# A minibinder against a DUF2442 domain-containing protein

The target is a DUF2442 domain-containing protein from Ignavibacteriota.

Target sequence: MNKIIKLVPFDDFQLYVEYSDGLNGKINFSKMLKRKEYKSLNNLEEFRKVRIDNKTKDIIWECGVTMCKNATRNMLILMNEVKSLKLPINL

Starting binder: GSPPDNKVLKQQVMDLTLDDGRIVVVDIVLRRKPLDLEVYPAGADPDDPDAKPVAEKTLDAKRYRDVFQ

Structure prediction before any mutation:
């Protein structure tokens, strides 16, 4: 039902994602790139080569890495939950 | 049998820029029943045994299980 309609990669390894219902935000990949599944993207040239897969509608990179559209959506929702917390002033 | 409710099944660490510009480290911890969000100051390593979160939130794992694809 909710489909990804826009992807914008950034030079700091963040990926802007926008869904058809208006949900949007940036996913920060800097920590995830250390994982075996994502380490091929620890190169800005490769990270920029991102698109929406026409078959699955998931996120796909030219190097073959994929990321589920529903997992990405939940990741954005969880980051919004963190933003709603009352965090200490002196982080 | 089933794994214990509080056993860590999966974990994902992410940086997050807050609306005021501060950066935090979010440790997303999937357990059998709860999903825990643990928030640390910038640069922290949640796997360091001396690391202590500055905030926490517990959510229903059932709703968010697929975040770990």
């Amino acid at each position: 039902m909710n489909k990804i309609i826009k992807l914008v990669p950034f030079d700091d390894f963040q990926l802007y994602v926008e869904y058809s219902d208006g949900l949007n935000g940036k996913i920060n990949f800097s920590k995830m790139l250390k994982r075996k599944e994502y380490k091929s993207l620890n190169n800005l040239e490769e990270f920029r080569k991102v698109r929406i897969d026409n078959k699955t509608k998931d996120i796909i990179w030219e190097c073959g890495v994929t990321m589920c559209k529903n997992a990405t959506r939940n990741m954005l929702i969880l980051m919004n939950e963190v933003k709603s917390l009352k965090l200490p002033i002196n982080l | 049998g089933s794994p214990p409710d509080n056993k860590v099944l999966k974990q994902q660490v992410m940086d997050l820029t807050l609306d005021d510009g501060r950066i935090v480290v979010v440790d997303i911890v999937l357990r059998r029943k709860p999903l825990d969000l643990e928030v640390y100051p910038a640069g922290a390593d949640p796997d360091d045994p001396d690391a202590k979160p500055v905030a926490e939130k517990t959510l229903d794992a059932k709703r968010y299980r697929d975040v770990f694809q």

All structures here, and every gain, loss or tie in binding, are computed estimates rather than measurements.

## The target's helical face

With K57V/Y64K, predicted binding gets far worse than in the starting design. Binder Lys57 forms a salt bridge with target Glu81, which valine cannot keep. Binder Tyr64 lies against target Asn74, Ile77 and Leu78, whereas a flexible, charged lysine finds no stable partner. The binder shifts, and its Asp15 loses a salt bridge to target Lys31.

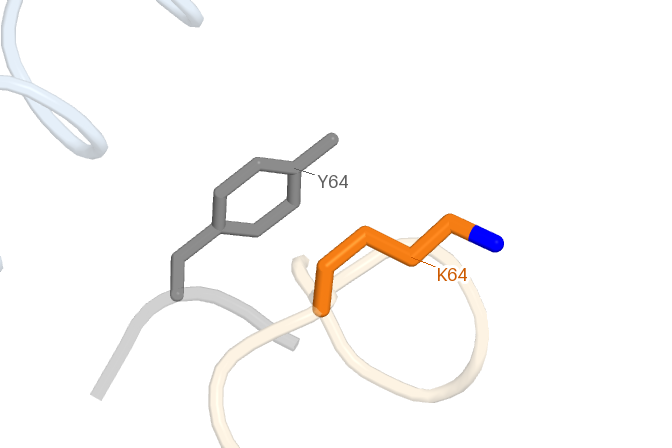
Y64K, with the old binder overlaid on the new pose and no target residue near enough to draw; close-ups show old side chains gray, new ones orange and target residues blue. Only one of the repeated predictions is pictured each time, with dashes for its possible hydrogen bonds; a bond that most other predictions lack is treated as absent in the text.

The binder bearing D19N/L35V/E56V is predicted to engage far less tightly than the best design so far, still the starting one. Neutral Asn19 trades a salt bridge with target Lys83 for hydrogen bonds to its backbone. The shorter Val35 no longer reaches target Leu78, and position 56 gives up a marginal contact with target Leu85.

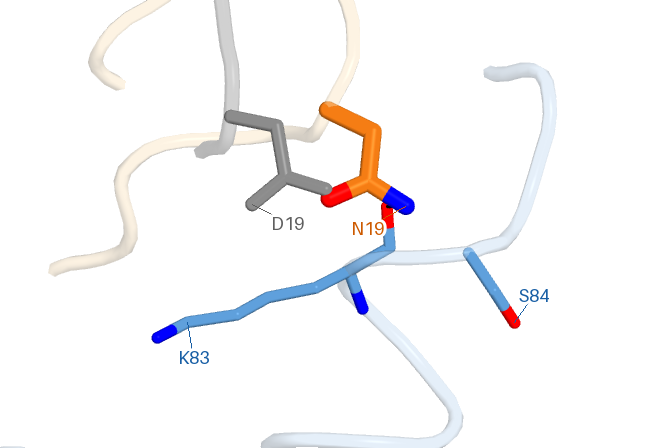
D19N beside target Lys83 and Ser84.

If I28V/R63N/D66E were made, binding would probably be severely compromised. Binder residue 28 leaves target Leu78 and Met79 for Val82 as the pose moves. In the binder's helix, Asp66 hydrogen-bonds to target Asn74, but the longer glutamate only grazes it and Arg73, while Asn63 holds nothing steadily.

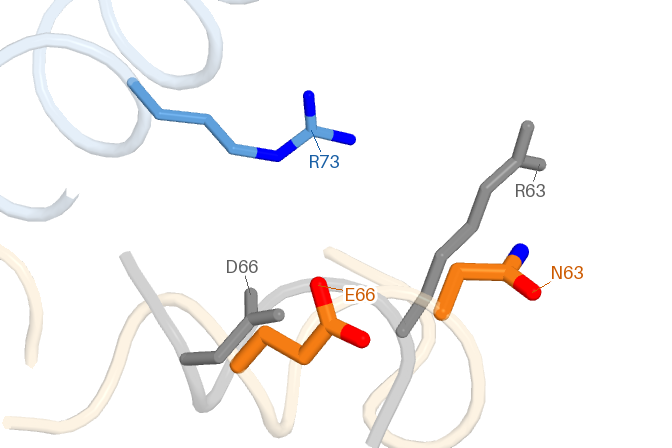
D66E and R63N near target Arg73, with the old binder overlaid on the new pose.

## The binder's sheet and its neighbors

For L16T/I28W, predicted binding falls sharply, and no reliable pose emerges. Binder Leu16 and Ile28 ordinarily cover the nonpolar stretch formed by target Leu78, Met79 and Val82. A small polar threonine may cover it poorly, and tryptophan may be too bulky.

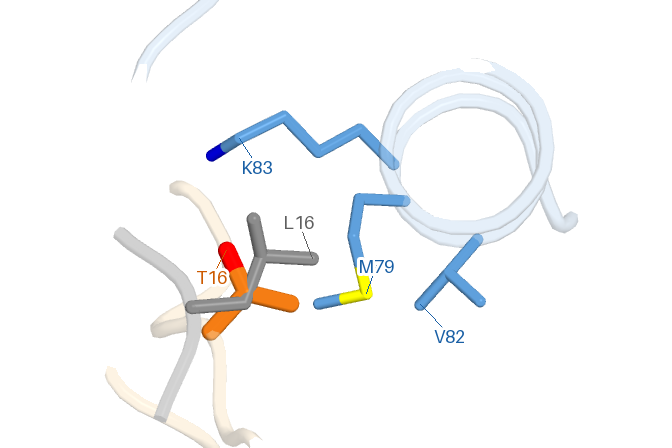
L16T with target Met79, Val82 and Lys83.

The D19E/L35I/V54I design is expected to bind far less tightly than the starting design. Ile54 keeps valine's contacts with target Pro88 and Leu91. However, Glu19 loses the bridge to target Lys83 despite retaining its charge, and Ile35 loses target Leu78, suggesting that length and branching matter even in conservative mutations.

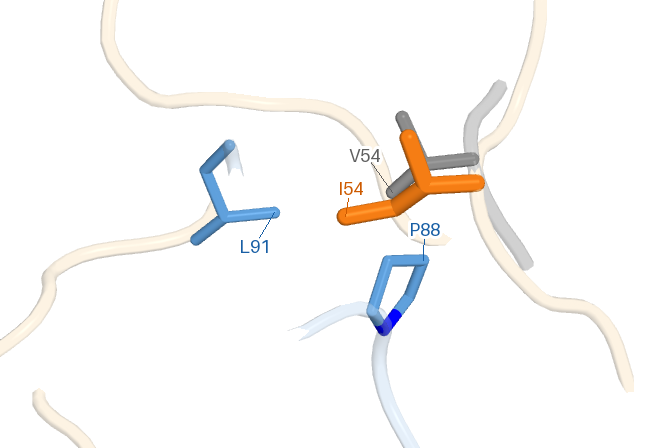
V54I against target Pro88 and Leu91.

Making D15L/V54G would probably weaken binding greatly, and the model cannot place this binder with confidence. Leucine removes the charge that pairs with target Lys31, while glycine removes the side chain resting on target Pro88 and Leu91.

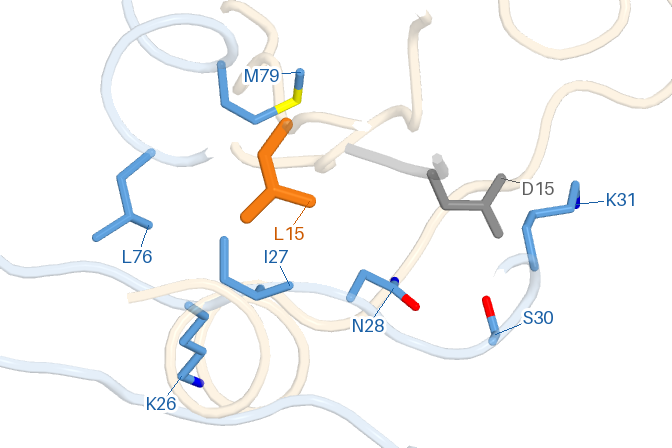
D15L, overlaid on the earlier pose, near target Asn28, Lys31 and Met79.

With T17Y/Y64H, modelled binding is again far worse, with no trustworthy pose. Binder Thr17 only skims target Lys83, so tyrosine adds bulk at the margin. Histidine offers a smaller, more polar ring than Tyr64, plausibly a poorer match for target Ile77 and Leu78.

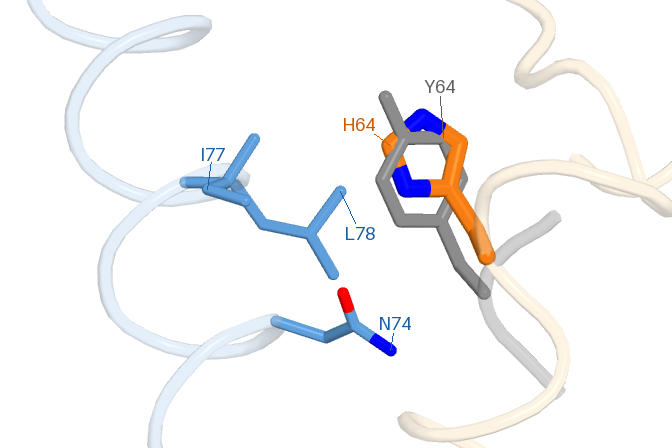
Y64H, overlaid on the earlier pose, with target Asn74, Ile77 and Leu78.

## The binder's C-terminal end and first strands

The binder carrying L18M/Q69P is predicted to hold the target much more weakly. Met18 keeps target Leu87 and adds Leu91. Binder Gln69, though, hydrogen-bonds to target Tyr38 and the backbone of Thr66 and Cys68, and proline keeps none of this. The pose shifts, perhaps because that anchor is gone.

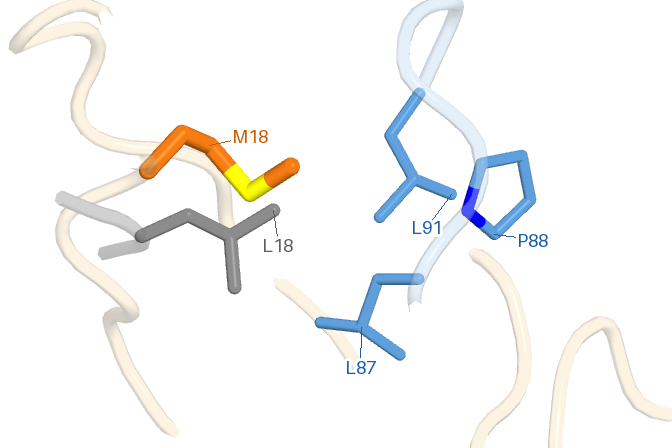
L18M with target Leu87, Pro88 and Leu91, the old binder overlaid on the new pose.

Were T17D/V67L introduced, binding would likely suffer badly. Asp17 gains a hydrogen bond to target Asn28, and the larger Leu67 touches target Ile77 instead of Met75. These contacts belong to a displaced binder, whose first strand has lost its hold on target Met32 and its salt bridge to Lys31.

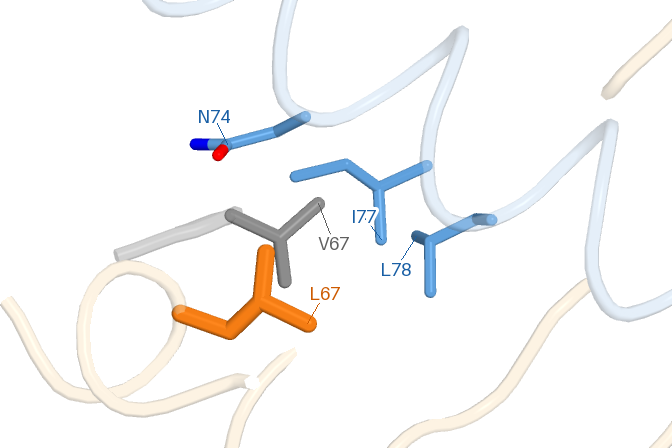
V67L with target Asn74, Ile77 and Leu78, the old binder overlaid on the new pose.

When it comes to D15L/Q69F, predicted binding gets worse, though less drastically. Leu15 still touches target Asn28 and Lys31 but cannot form the salt bridge. Phe69 exchanges glutamine's hydrogen bonds for a largely nonpolar site including target Phe29, Met32, Met67 and Met75. The new packing apparently does not repay the losses.

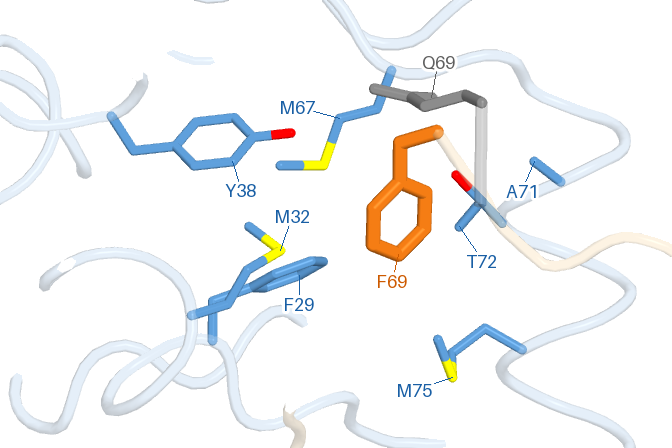
Q69F among target Phe29, Met32, Tyr38, Met67, Ala71, Thr72 and Met75.

The L18I/V25D/Y64W design is expected to bind far less tightly than the starting design, and its placement is uncertain. Isoleucine changes the branching next to target Leu87, aspartate puts a charge on a strand that only brushes target Lys31, and tryptophan enlarges the ring at binder position 64. Any of these could be responsible.

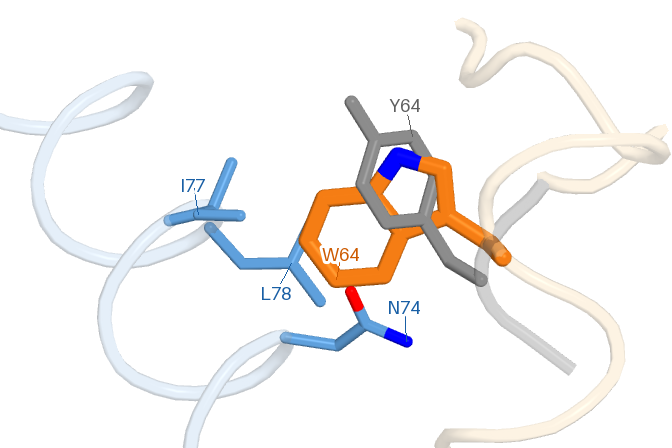
Y64W, overlaid on the earlier pose, with target Asn74, Ile77 and Leu78.

## The binder's first strand and helix

If Q12L/E56V/R63Q were made, binding would probably be improved. Leu12 gives up glutamine's hydrogen bond to target Arg35 but keeps Met32 and adds Met75, nonpolar partners suited to leucine. Gln63 forms a backbone hydrogen bond to target Asn74, which arginine hardly touched. Val56 has no lasting contact. No mutation can be credited alone, and all are carried forward in what is now the best design so far.

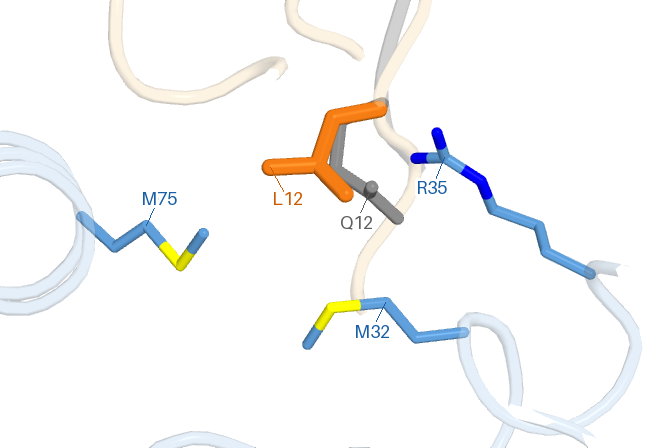
Q12L with target Met32, Arg35 and Met75.

On adding S2N/L16V/L59V, predicted binding stays about where it was. Binder position 2 remains off the interface, and Val59 touches target Leu78 as leucine did. Val16 keeps target Lys83 but loses Met79 and Val82, so a smaller nonpolar residue seems tolerable here. These mutations are not retained.

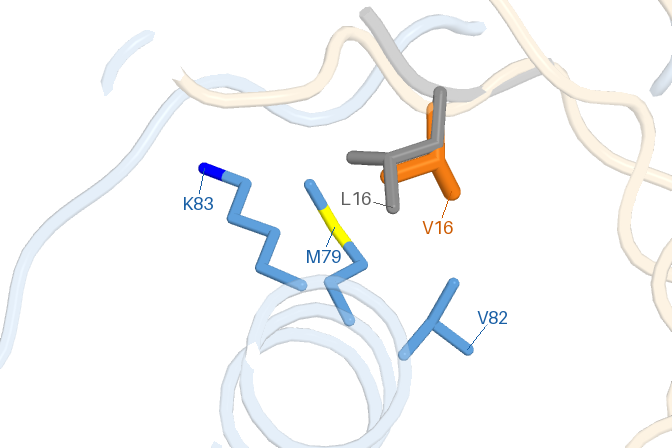
L16V with target Met79, Val82 and Lys83.

The binder bearing L16V/Y64F is predicted to engage more tightly than the best design so far, and replaces it. Val16 this time touches target Met79, while Phe64 keeps tyrosine's contacts with target Asn74, Ile77 and Leu78. Dropping the hydroxyl may suit this mostly nonpolar surface. The previous design hints that L16V contributes little, but its other mutations prevent a clean comparison.

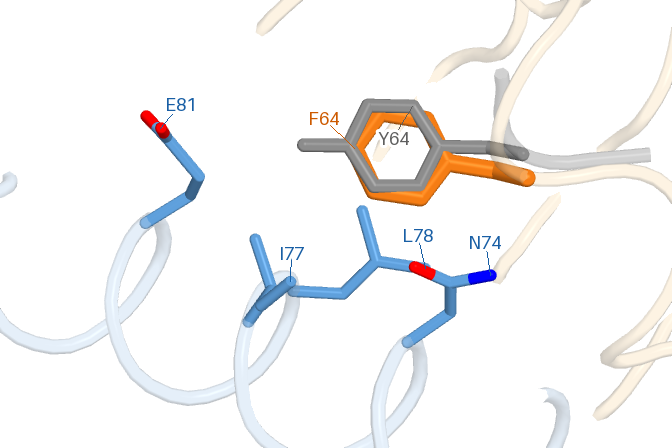
Y64F with target Asn74, Ile77, Leu78 and Glu81.

## Across the binder's sheet

Adding V26Q/V54F/D66E would probably impair binding severely, and no dependable pose is found. Glutamine brings a polar group to the contact with target Val82, phenylalanine may crowd target Pro88 and Leu91, and glutamate lengthens the side chain that hydrogen-bonds to target Asn74.

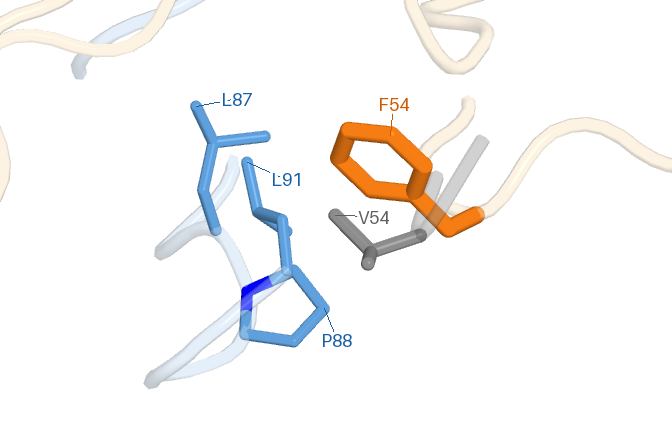
V54F near target Leu87, Pro88 and Leu91.

With L12Y/T17Y, predicted binding gets far worse. Tyr12 lies on target Met75 and Leu78 instead of Met32 and Arg35, and neighboring binder Gln11 loses its backbone hydrogen bond to Arg35. Tyr17 only grazes target Gln14 and Lys83. The rings may fit this strand poorly.

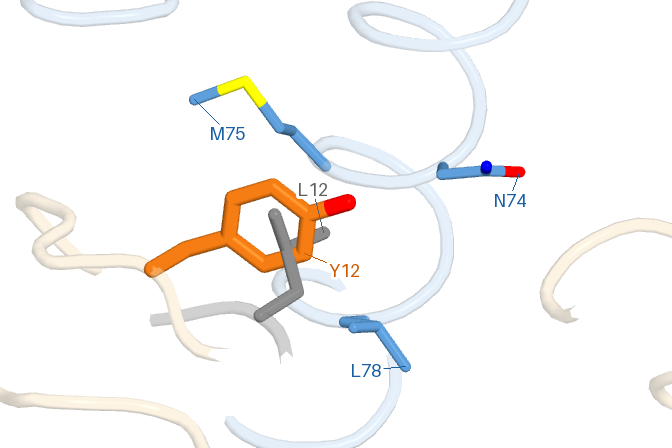
L12Y with target Asn74, Met75 and Leu78, the old binder overlaid on the new pose.

The D19N/I28M/A55G design is expected to bind far less tightly than the best design so far. Met28 still touches target Leu78, while Asn19 and Gly55 shed only faint contacts, with target Lys83 and with Leu85 and Leu87 respectively. These local changes explain little, but the binder shifts and loses its Asp15 salt bridge and its contacts with target Arg35.

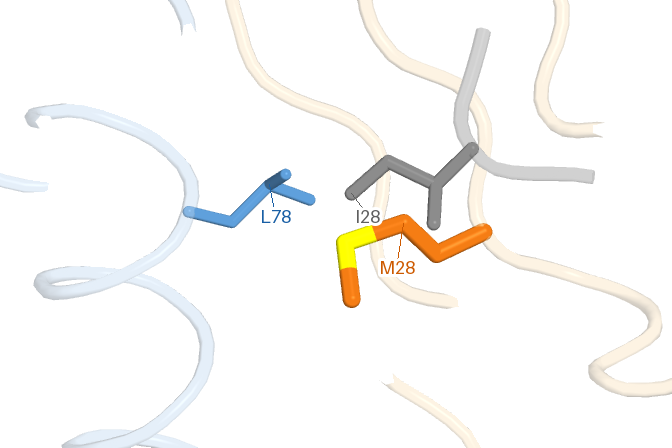
I28M beside target Leu78.

## What the target wants from a binder

The best design overall carries Q12L/L16V/E56V/R63Q/Y64F. It has a confidently modelled interface and is predicted to bind far better than the starting design.

Final binder: GSPPDNKVLKQLVMDVTLDDGRIVVVDIVLRRKPLDLEVYPAGADPDDPDAKPVAVKTLDAKQFRDVFQ

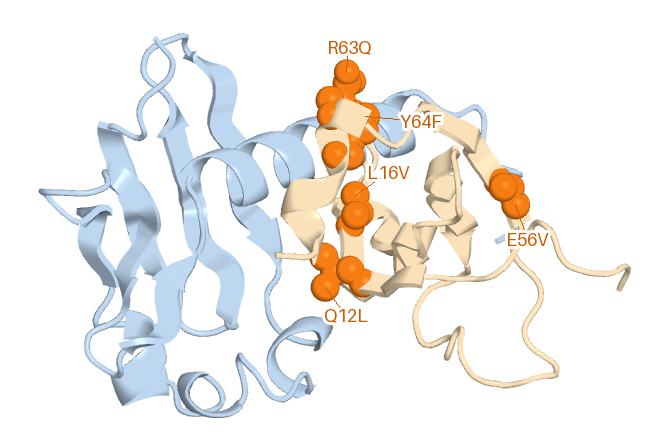
The final complex, with the target pale blue, the binder pale orange and side chains that differ from the start as orange spheres.

The predictions favor a nonpolar center. Binder Met14, Val16, Val26, Ile28 and Leu37 cover target Leu78, Met79 and Val82, while Phe64 and Val67 sit on the same helix around Asn74. At the flanks, binder Leu12 meets target Met32, and Leu18 and Val54 meet the target's tail from Leu87 to Leu91.

Around this center they favor well-placed polar partners: binder Asp15 for target Lys31, Lys57 for Glu81, Gln63 and Asp66 for Asn74, and Gln69 for Tyr38 and the nearby backbone.

They disfavor designs that remove these anchors, add large rings at binder positions 12, 17, 28 or 54, put polar side chains at 16 or 26, or place lysine, histidine or tryptophan at 64. Because the mutations came in groups, each of these cautions is an inference rather than an isolated effect.